Scientist: How does a small protein grip a surface of beta strands where hydrophobic side chains lie among polar and charged ones? That is the problem a bacterial lipocalin-like domain-containing protein poses for this 72-residue minibinder.

The target sequence is MGESFEGNFNVDAMHTMDGSNYQIAASGEASEYGRVYLSYTFSNKLSLNEMGEFTGYAWTQNGEDIVTATLQGVWKKNGAVFDMYTFDAVSNGVINVATGELDLVNKTMKFKVAPLK

The starting binder is NNNGIKITLLQKFTTILIVDGEEIINYAAIYEVEKGDESSIWALLIEIEGDETTIYLYNFEEETAETKTIKN

Predicted starting complex, target first:
Amino acid sequence: MGESFEGNFNVDAMHTMDGSNYQIAASGEASEYGRVYLSYTFSNKLSLNEMGEFTGYAWTQNGEDIVTATLQGVWKKNGAVFDMYTFDAVSNGVINVATGELDLVNKTMKFKVAPLK
Amino acid sequence: NNNGIKITLLQKFTTILIVDGEEIINYAAIYEVEKGDESSIWALLIEIEGDETTIYLYNFEEETAETKTIKN
């Protein structure tokens, strides 16, 4: 039993202004964070085959308490979904690492998250 | 050509965390490591806090980290 936890989110929107960089918004709830909004930019700056990078931000609110994070990582196409490997720096001092699955067909974004330190 | 291991830098970044009013600086990089038909994603994190530097090497697939702390 590690200290990991799962996050399950819905994809709210995807758009692009250039066909190469994709903005993905997702949201859901996590018990200690309350309402969670995730905002990612997915790109492929190295022109790699079916993989690239992302950056993003999280905004959470639990009552009057607001916590934010920066999100950064890589994505890798895996058949009909995209695997995500993310490094999250939370404003409360936590660094989380996570593996995730982005399913744009079913509009889900799911993570297994663990504190690195 | 020859040893069959390819390491690709996929992203690097710096984060600054504030813990109890103190700054902790992290330098991080994410790599793909390919050997034959196998591929894995790794993160290298270098954390500087006070007079200590801690290096984390994390394998996303195995969910394991190796660490080493160096005092300066």

Colleague: It has to cover the nonpolar surface without stranding polar groups away from water. Every structure and binding effect we discuss is computed, not measured.

Scientist: Binder Leu17, in the first strand, rests against target Ala89 and Gly93. Does p.Leu17Tyr make this a better binder?

Colleague: No, it's predicted to be no different, so the starting design remains the current lead. The tyrosine keeps target Gly93 and exchanges the Ala89 contact for a hydrogen bond to the Val90 backbone, perhaps an even trade.

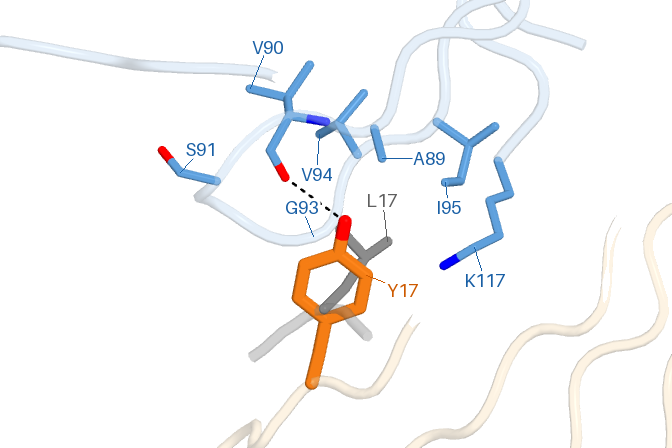
The p.Leu17Tyr site, with the old side chain gray, the new one orange, and target residues including Ala89, Val90 and Gly93 blue. In every panel, a dashed line is a polar contact in that particular model; the description keeps to bonds found in a majority of the models.

Scientist: Take Leu17 again, together with binder Phe60, a loop residue lying against target Tyr85, Thr86, Ala98 and Thr99. Tighter or looser binding after p.Leu17Glu and p.Phe60Asn?

Colleague: Looser, by prediction, and neither is kept. This variant can't be placed reliably on the target. Making two hydrophobic contact residues polar probably costs packing, but their shares can't be separated.

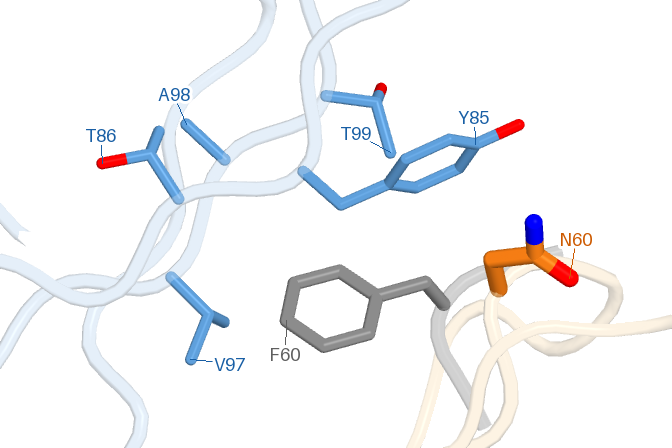
The p.Phe60Asn substitution, laid onto the earlier design's pose, beside target Tyr85, Thr86, Ala98 and Thr99.

Scientist: Binder Leu9, in the first strand, only grazes target Leu46. Tell me if p.Leu9Lys compromises binding.

Colleague: No, predicted binding is intact, and the current lead stands. Lysine just brushes the same residue, which suggests a position peripheral enough to tolerate a charge.

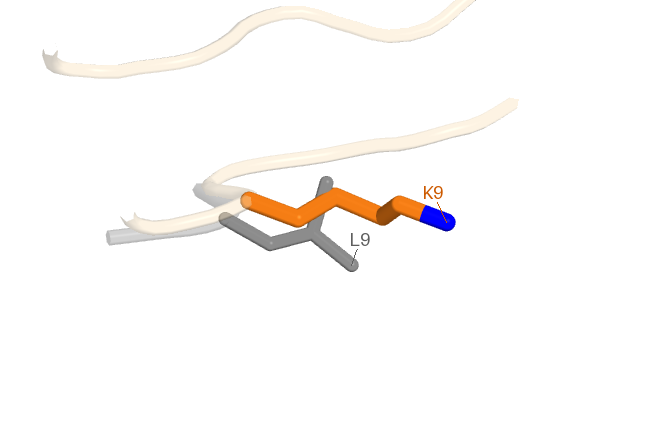
The p.Leu9Lys site, with no target residue close enough to be drawn.

Scientist: Binder Asn26, in the second strand, hardly reaches target Ile95. Predict the outcome of p.Asn26Tyr on complex formation.

Colleague: Complex formation is predicted to be strongly favoured, and this variant becomes the current lead. The tyrosine lies against target Phe87 and Ile95. Its large ring likely covers hydrophobic surface that the short, polar asparagine leaves open.

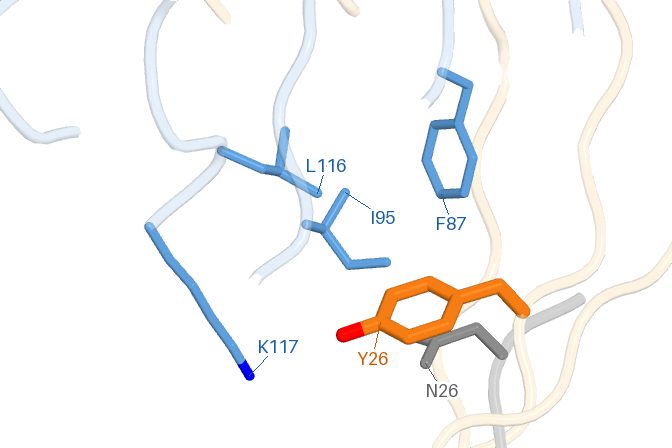
The p.Asn26Tyr site with target Phe87, Ile95, Leu116 and Lys117.

Scientist: In that design, binder Thr15 in the first strand touches target Phe87. What happens to binding if we go with p.Thr15Val?

Colleague: Modelled binding gets weaker, so threonine stays. Valine touches target Ala89 instead, while binder Tyr26 leaves target Phe87 for Lys117 and binder Leu17 loses target Ile95. The cost may come from that rearrangement of neighbours more than from valine itself.

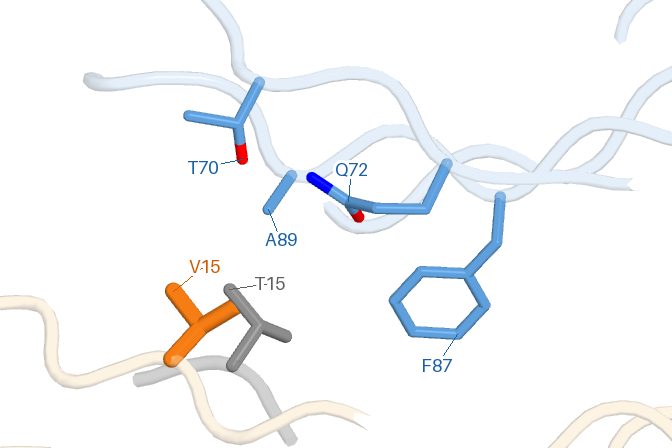
The p.Thr15Val site with target Thr70, Gln72, Phe87 and Ala89.

Scientist: In the binder's fourth strand, Tyr56 contacts target Leu116, and Tyr58 contacts target Val97. Identify the impact of p.Tyr56Glu with p.Tyr58Phe on binding strength.

Colleague: Computed binding strength decreases sharply, and the pair is dropped. There is no dependable bound structure to inspect. A carboxylate beside a leucine seems harsher than a missing hydroxyl, but neither substitution is assessed alone.

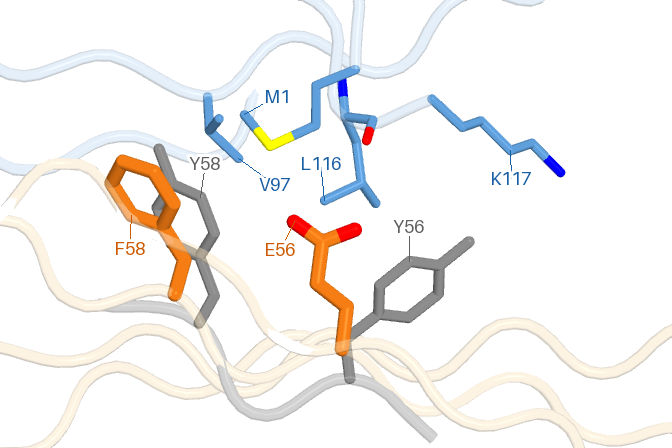
The p.Tyr58Phe and p.Tyr56Glu substitutions, laid onto the earlier design's pose, with target Met1, Val97, Leu116 and Lys117.

Scientist: Binder Leu45, in the third strand, meets target Phe87 and Leu116. Does p.Leu45Val make this a better binder?

Colleague: Yes, it's predicted to, and Val45 joins Tyr26 in the current lead. Valine keeps only target Phe87, but binder Thr15, Tyr56 and Phe60 gain target Ala89, Lys117 and Ala98, respectively. A smaller, beta-branched residue suits a strand and may let the surrounding surfaces settle together.

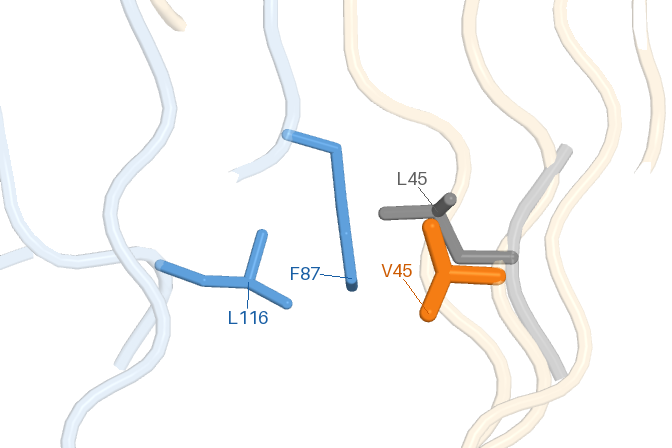
The p.Leu45Val site with target Phe87 and Leu116.

Scientist: So binder Phe60 again covers target Tyr85, Thr86, Ala98 and Thr99. Tighter or looser after p.Phe60Arg?

Colleague: Much looser in the prediction, so phenylalanine stays. Arginine touches target Asp83, Tyr85 and Thr99 and hydrogen-bonds to the backbone of Met84 and Gly100. Those bonds probably can't repay the loss of ring packing and the cost of partly burying a charge.

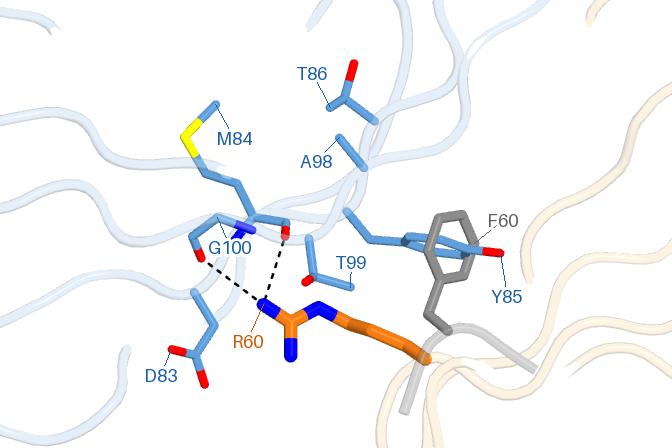
The p.Phe60Arg site with target Asp83, Met84, Tyr85, Thr99 and Gly100.

Scientist: Binder Gln11, in the first strand, leans on target Glu53 and hydrogen-bonds to the target backbone at Phe54 and Gly73. Tell me if p.Gln11Ser compromises binding.

Colleague: No, binding is expected to hold, and the current lead is unchanged. Serine gives up both backbone bonds but touches and hydrogen-bonds to target Glu53, which may compensate.

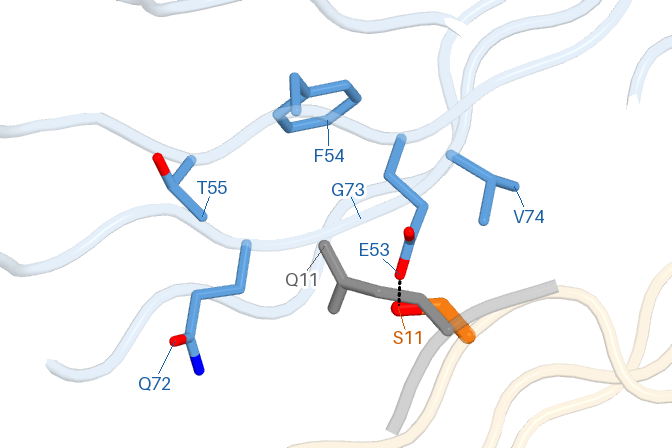
The p.Gln11Ser site with target Glu53, Phe54 and Gly73.

Scientist: Binder Leu17 now spans target Ala89, Gly93, Val94 and Ile95, and binder Phe60 holds its patch around target Tyr85. Predict the outcome of p.Leu17Val with p.Phe60Leu.

Colleague: Complex formation is predicted to be strongly disfavoured, and both are set aside. Valine reaches only target Ala89 and Gly93, and leucine only target Tyr85. Both remain hydrophobic, so lost reach and shape are the likely trouble, though I can't divide the effect between them.

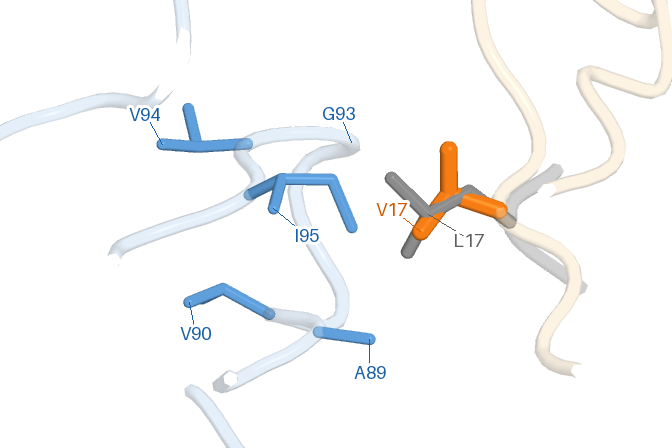
The p.Leu17Val site with target Ala89, Gly93, Val94 and Ile95.

Scientist: Return to binder Gln11 and its two bonds to the target backbone. What happens if we go with p.Gln11Met?

Colleague: Nothing really; predicted binding is roughly unchanged, and glutamine stays. Methionine lies along target Glu53, Gly73 and Val74, so nonpolar contact apparently stands in for the hydrogen bonds.

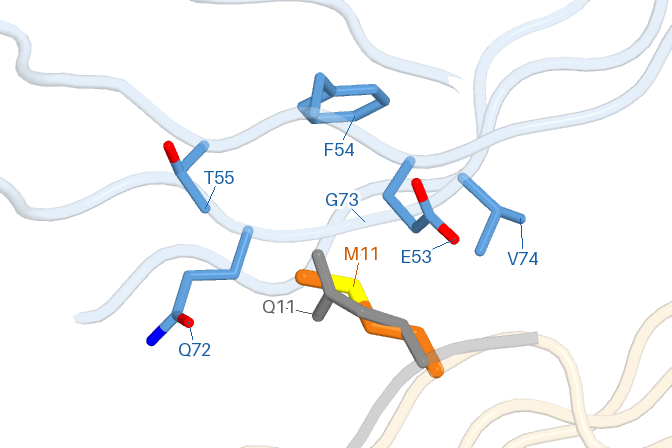
The p.Gln11Met site with target Glu53, Gly73 and Val74.

Scientist: Binder Glu61, in the loop, makes glancing contact with target Tyr85. Identify the impact of p.Glu61Arg on binding strength.

Colleague: Modelled binding strength is unaffected, so the substitution isn't carried forward. Arginine finds no lasting partner on the target, which is probably why reversing the charge matters so little.

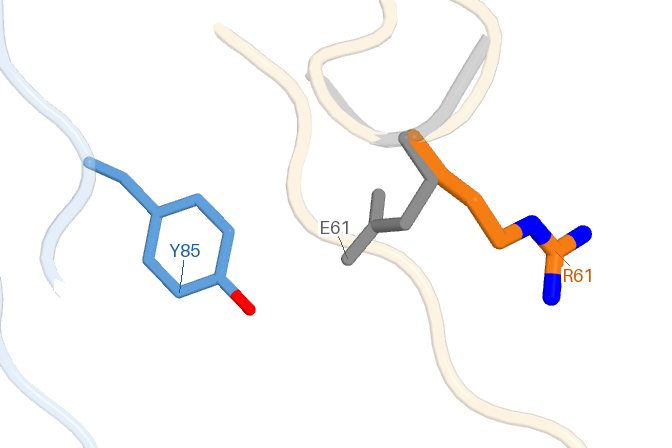
The p.Glu61Arg site with target Tyr85.

Scientist: Binder Leu9 skims target Leu46, while binder Tyr26 sits on target Phe87 and Ile95. Do p.Leu9Trp and p.Tyr26Val make a better binder?

Colleague: No, a far worse one by prediction, and the current lead stands. Tryptophan still only skims target Leu46, and valine still touches target Phe87 and Ile95, so the contact partners don't explain it. I suspect valine covers less of them than the ring does, but the tryptophan could contribute.

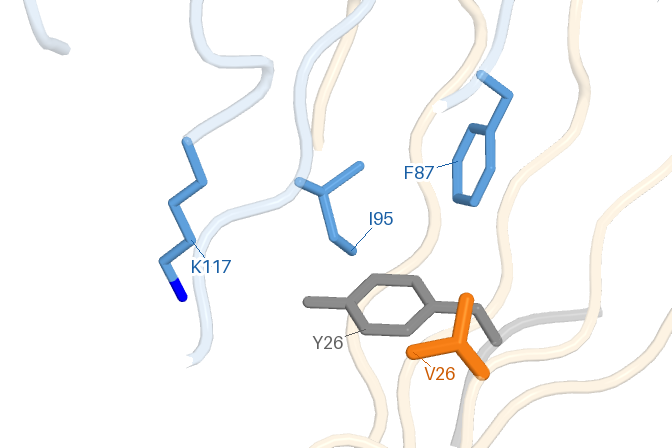
The p.Tyr26Val site with target Phe87, Ile95 and Lys117.

Scientist: Binder Gln11 still bonds to the backbone of target Phe54 and Gly73. Tighter or looser after p.Gln11Leu?

Colleague: Neither, really, in the prediction, so glutamine is retained. Like methionine, leucine rests on target Glu53, Gly73 and Val74. This position seems to accept either packing or hydrogen bonding.

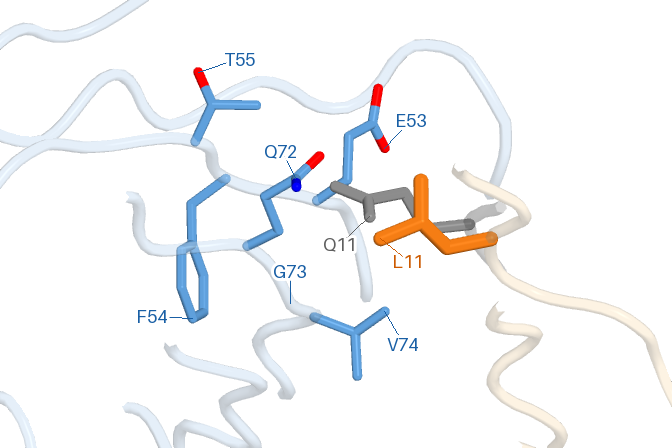
The p.Gln11Leu site with target Glu53, Gly73 and Val74.

Scientist: Consider binder Phe60, with its ring against target Tyr85, Thr86, Ala98 and Thr99. Tell me if p.Phe60Val compromises binding.

Colleague: Yes, predicted binding is severely compromised, and the ring stays. Valine touches target Tyr85 and Phe87 but loses Thr86, Ala98 and Thr99. As a lone substitution, it suggests that being hydrophobic isn't enough here without a broad side chain to span the patch.

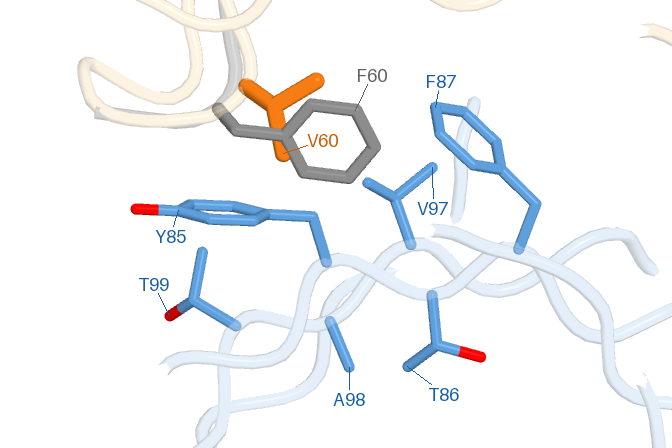
The p.Phe60Val site with target Tyr85, Thr86, Phe87, Ala98 and Thr99.

Scientist: Binder Ala28 in the second strand and Ala65 in the fifth have no consistent contact with the target. Predict the outcome of p.Ala28Val with p.Ala65Leu.

Colleague: Complex formation is predicted to be favoured, and both enter the current lead. Valine reaches target Phe87, and leucine reaches target Met1 and Leu116. The larger side chains plausibly fill space that alanine leaves empty, although either or both could supply the gain.

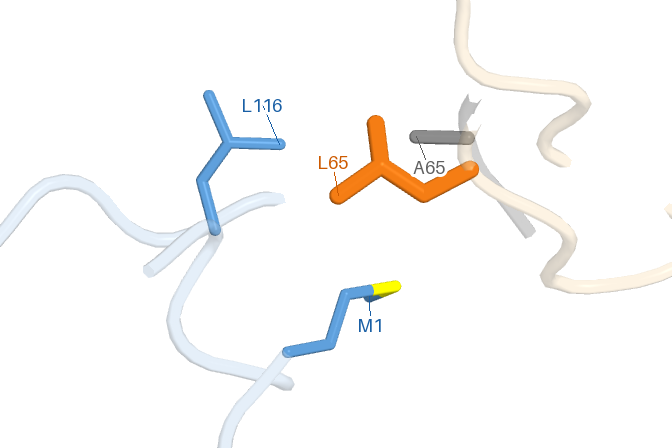
The p.Ala65Leu site with target Met1 and Leu116.

Scientist: Here binder Thr15 only brushes target Thr70, Gln72, Phe87 and Ala89, while binder Leu17 contacts target Ala89, Gly93 and Ile95. What happens with p.Thr15Val plus p.Leu17Met?

Colleague: Computed binding is roughly unchanged, and neither is adopted. Valine makes only light contact, and methionine keeps target Gly93 and Ile95. The earlier penalty for p.Thr15Val doesn't show, perhaps because of the methionine or because the current lead has since changed.

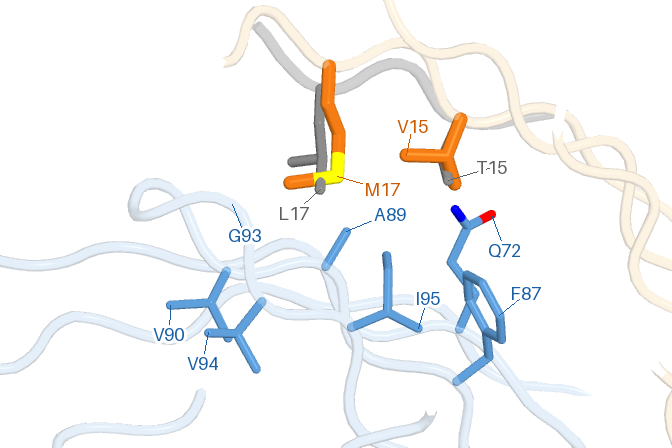
The p.Leu17Met and p.Thr15Val sites with target Gln72, Phe87, Ala89, Gly93 and Ile95.

Scientist: Binder Glu32, in the second strand, touches target Met51 and forms a salt bridge with target Lys76. Identify the impact of p.Glu32Asp.

Colleague: Predicted binding strength is unaffected, and glutamate stays. The shorter aspartate keeps target Met51 but loses the salt bridge. That bridge may be worth little, as is common when water competes for both charges.

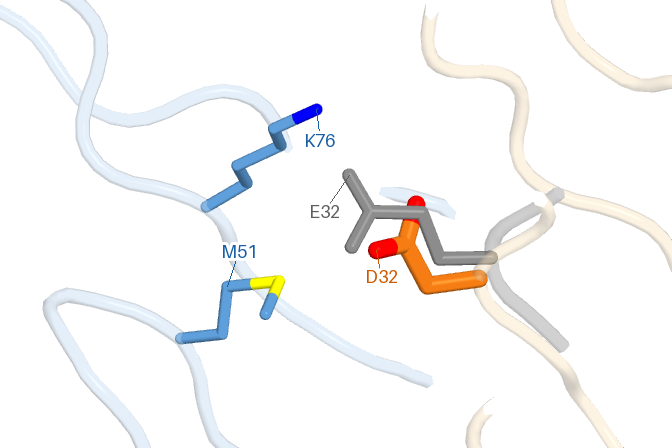
The p.Glu32Asp site with target Met51 and Lys76.

Scientist: Binder Gln11 has its backbone partners, target Phe54 and Gly73, and binder Val28 meets target Phe87. Do p.Gln11Asn and p.Val28Met make a better binder?

Colleague: No, the prediction is a worse one, so neither is kept. Asparagine retains the bond to target Gly73 but not Phe54, and methionine still touches target Phe87. Binder Tyr26 also loses a hydrogen bond to target Lys117. Since binder position 11 tolerates other substitutions, crowding by methionine is plausible, but this pair can't establish it.

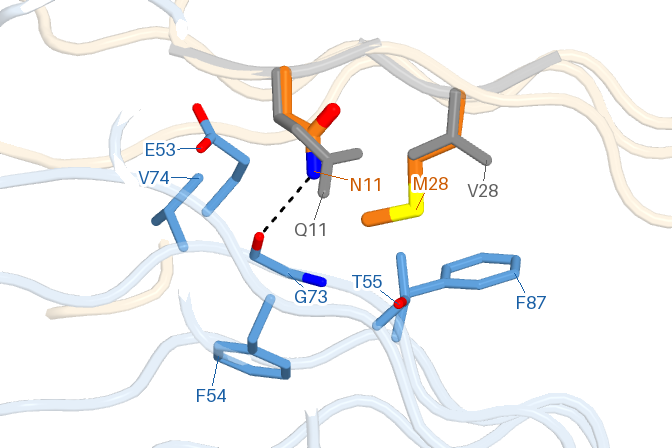
The p.Gln11Asn and p.Val28Met sites with target Glu53, Phe54, Gly73 and Phe87.

Scientist: Which design comes out best overall?

Colleague: The one carrying p.Asn26Tyr, p.Ala28Val, p.Leu45Val and p.Ala65Leu. It is predicted to bind far better than the start, with a confidently modelled interface.

Its sequence is NNNGIKITLLQKFTTILIVDGEEIIYYVAIYEVEKGDESSIWALVIEIEGDETTIYLYNFEEETLETKTIKN

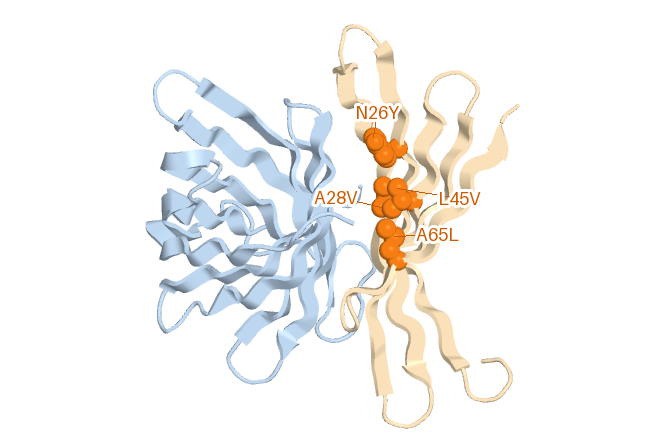
The whole final complex, with the target pale blue, the binder pale orange and the side chains that differ from the start as orange spheres.

Scientist: What does this target want from a binder, then?

Colleague: The predictions favour well-fitted hydrophobic cover, especially from two binder rings: Tyr26 on target Phe87 and Ile95, and Phe60 across target Tyr85, Thr86, Ala98 and Thr99. They also favour a compact valine at binder position 45 and, as a pair, Val28 against target Phe87 with Leu65 against target Met1 and Leu116. Binder Leu17, Tyr56 and Tyr58 extend that cover. Binder positions 9, 11, 32 and 61 accept the single substitutions tried, without any predicted gain.

They argue against a small or charged replacement for binder Phe60, even one that adds hydrogen bonds. From paired substitutions, and so less certainly, they also discourage shrinking binder Tyr26, lengthening Val28, or putting an acid at binder position 17 or 56, where the target offers nonpolar surface.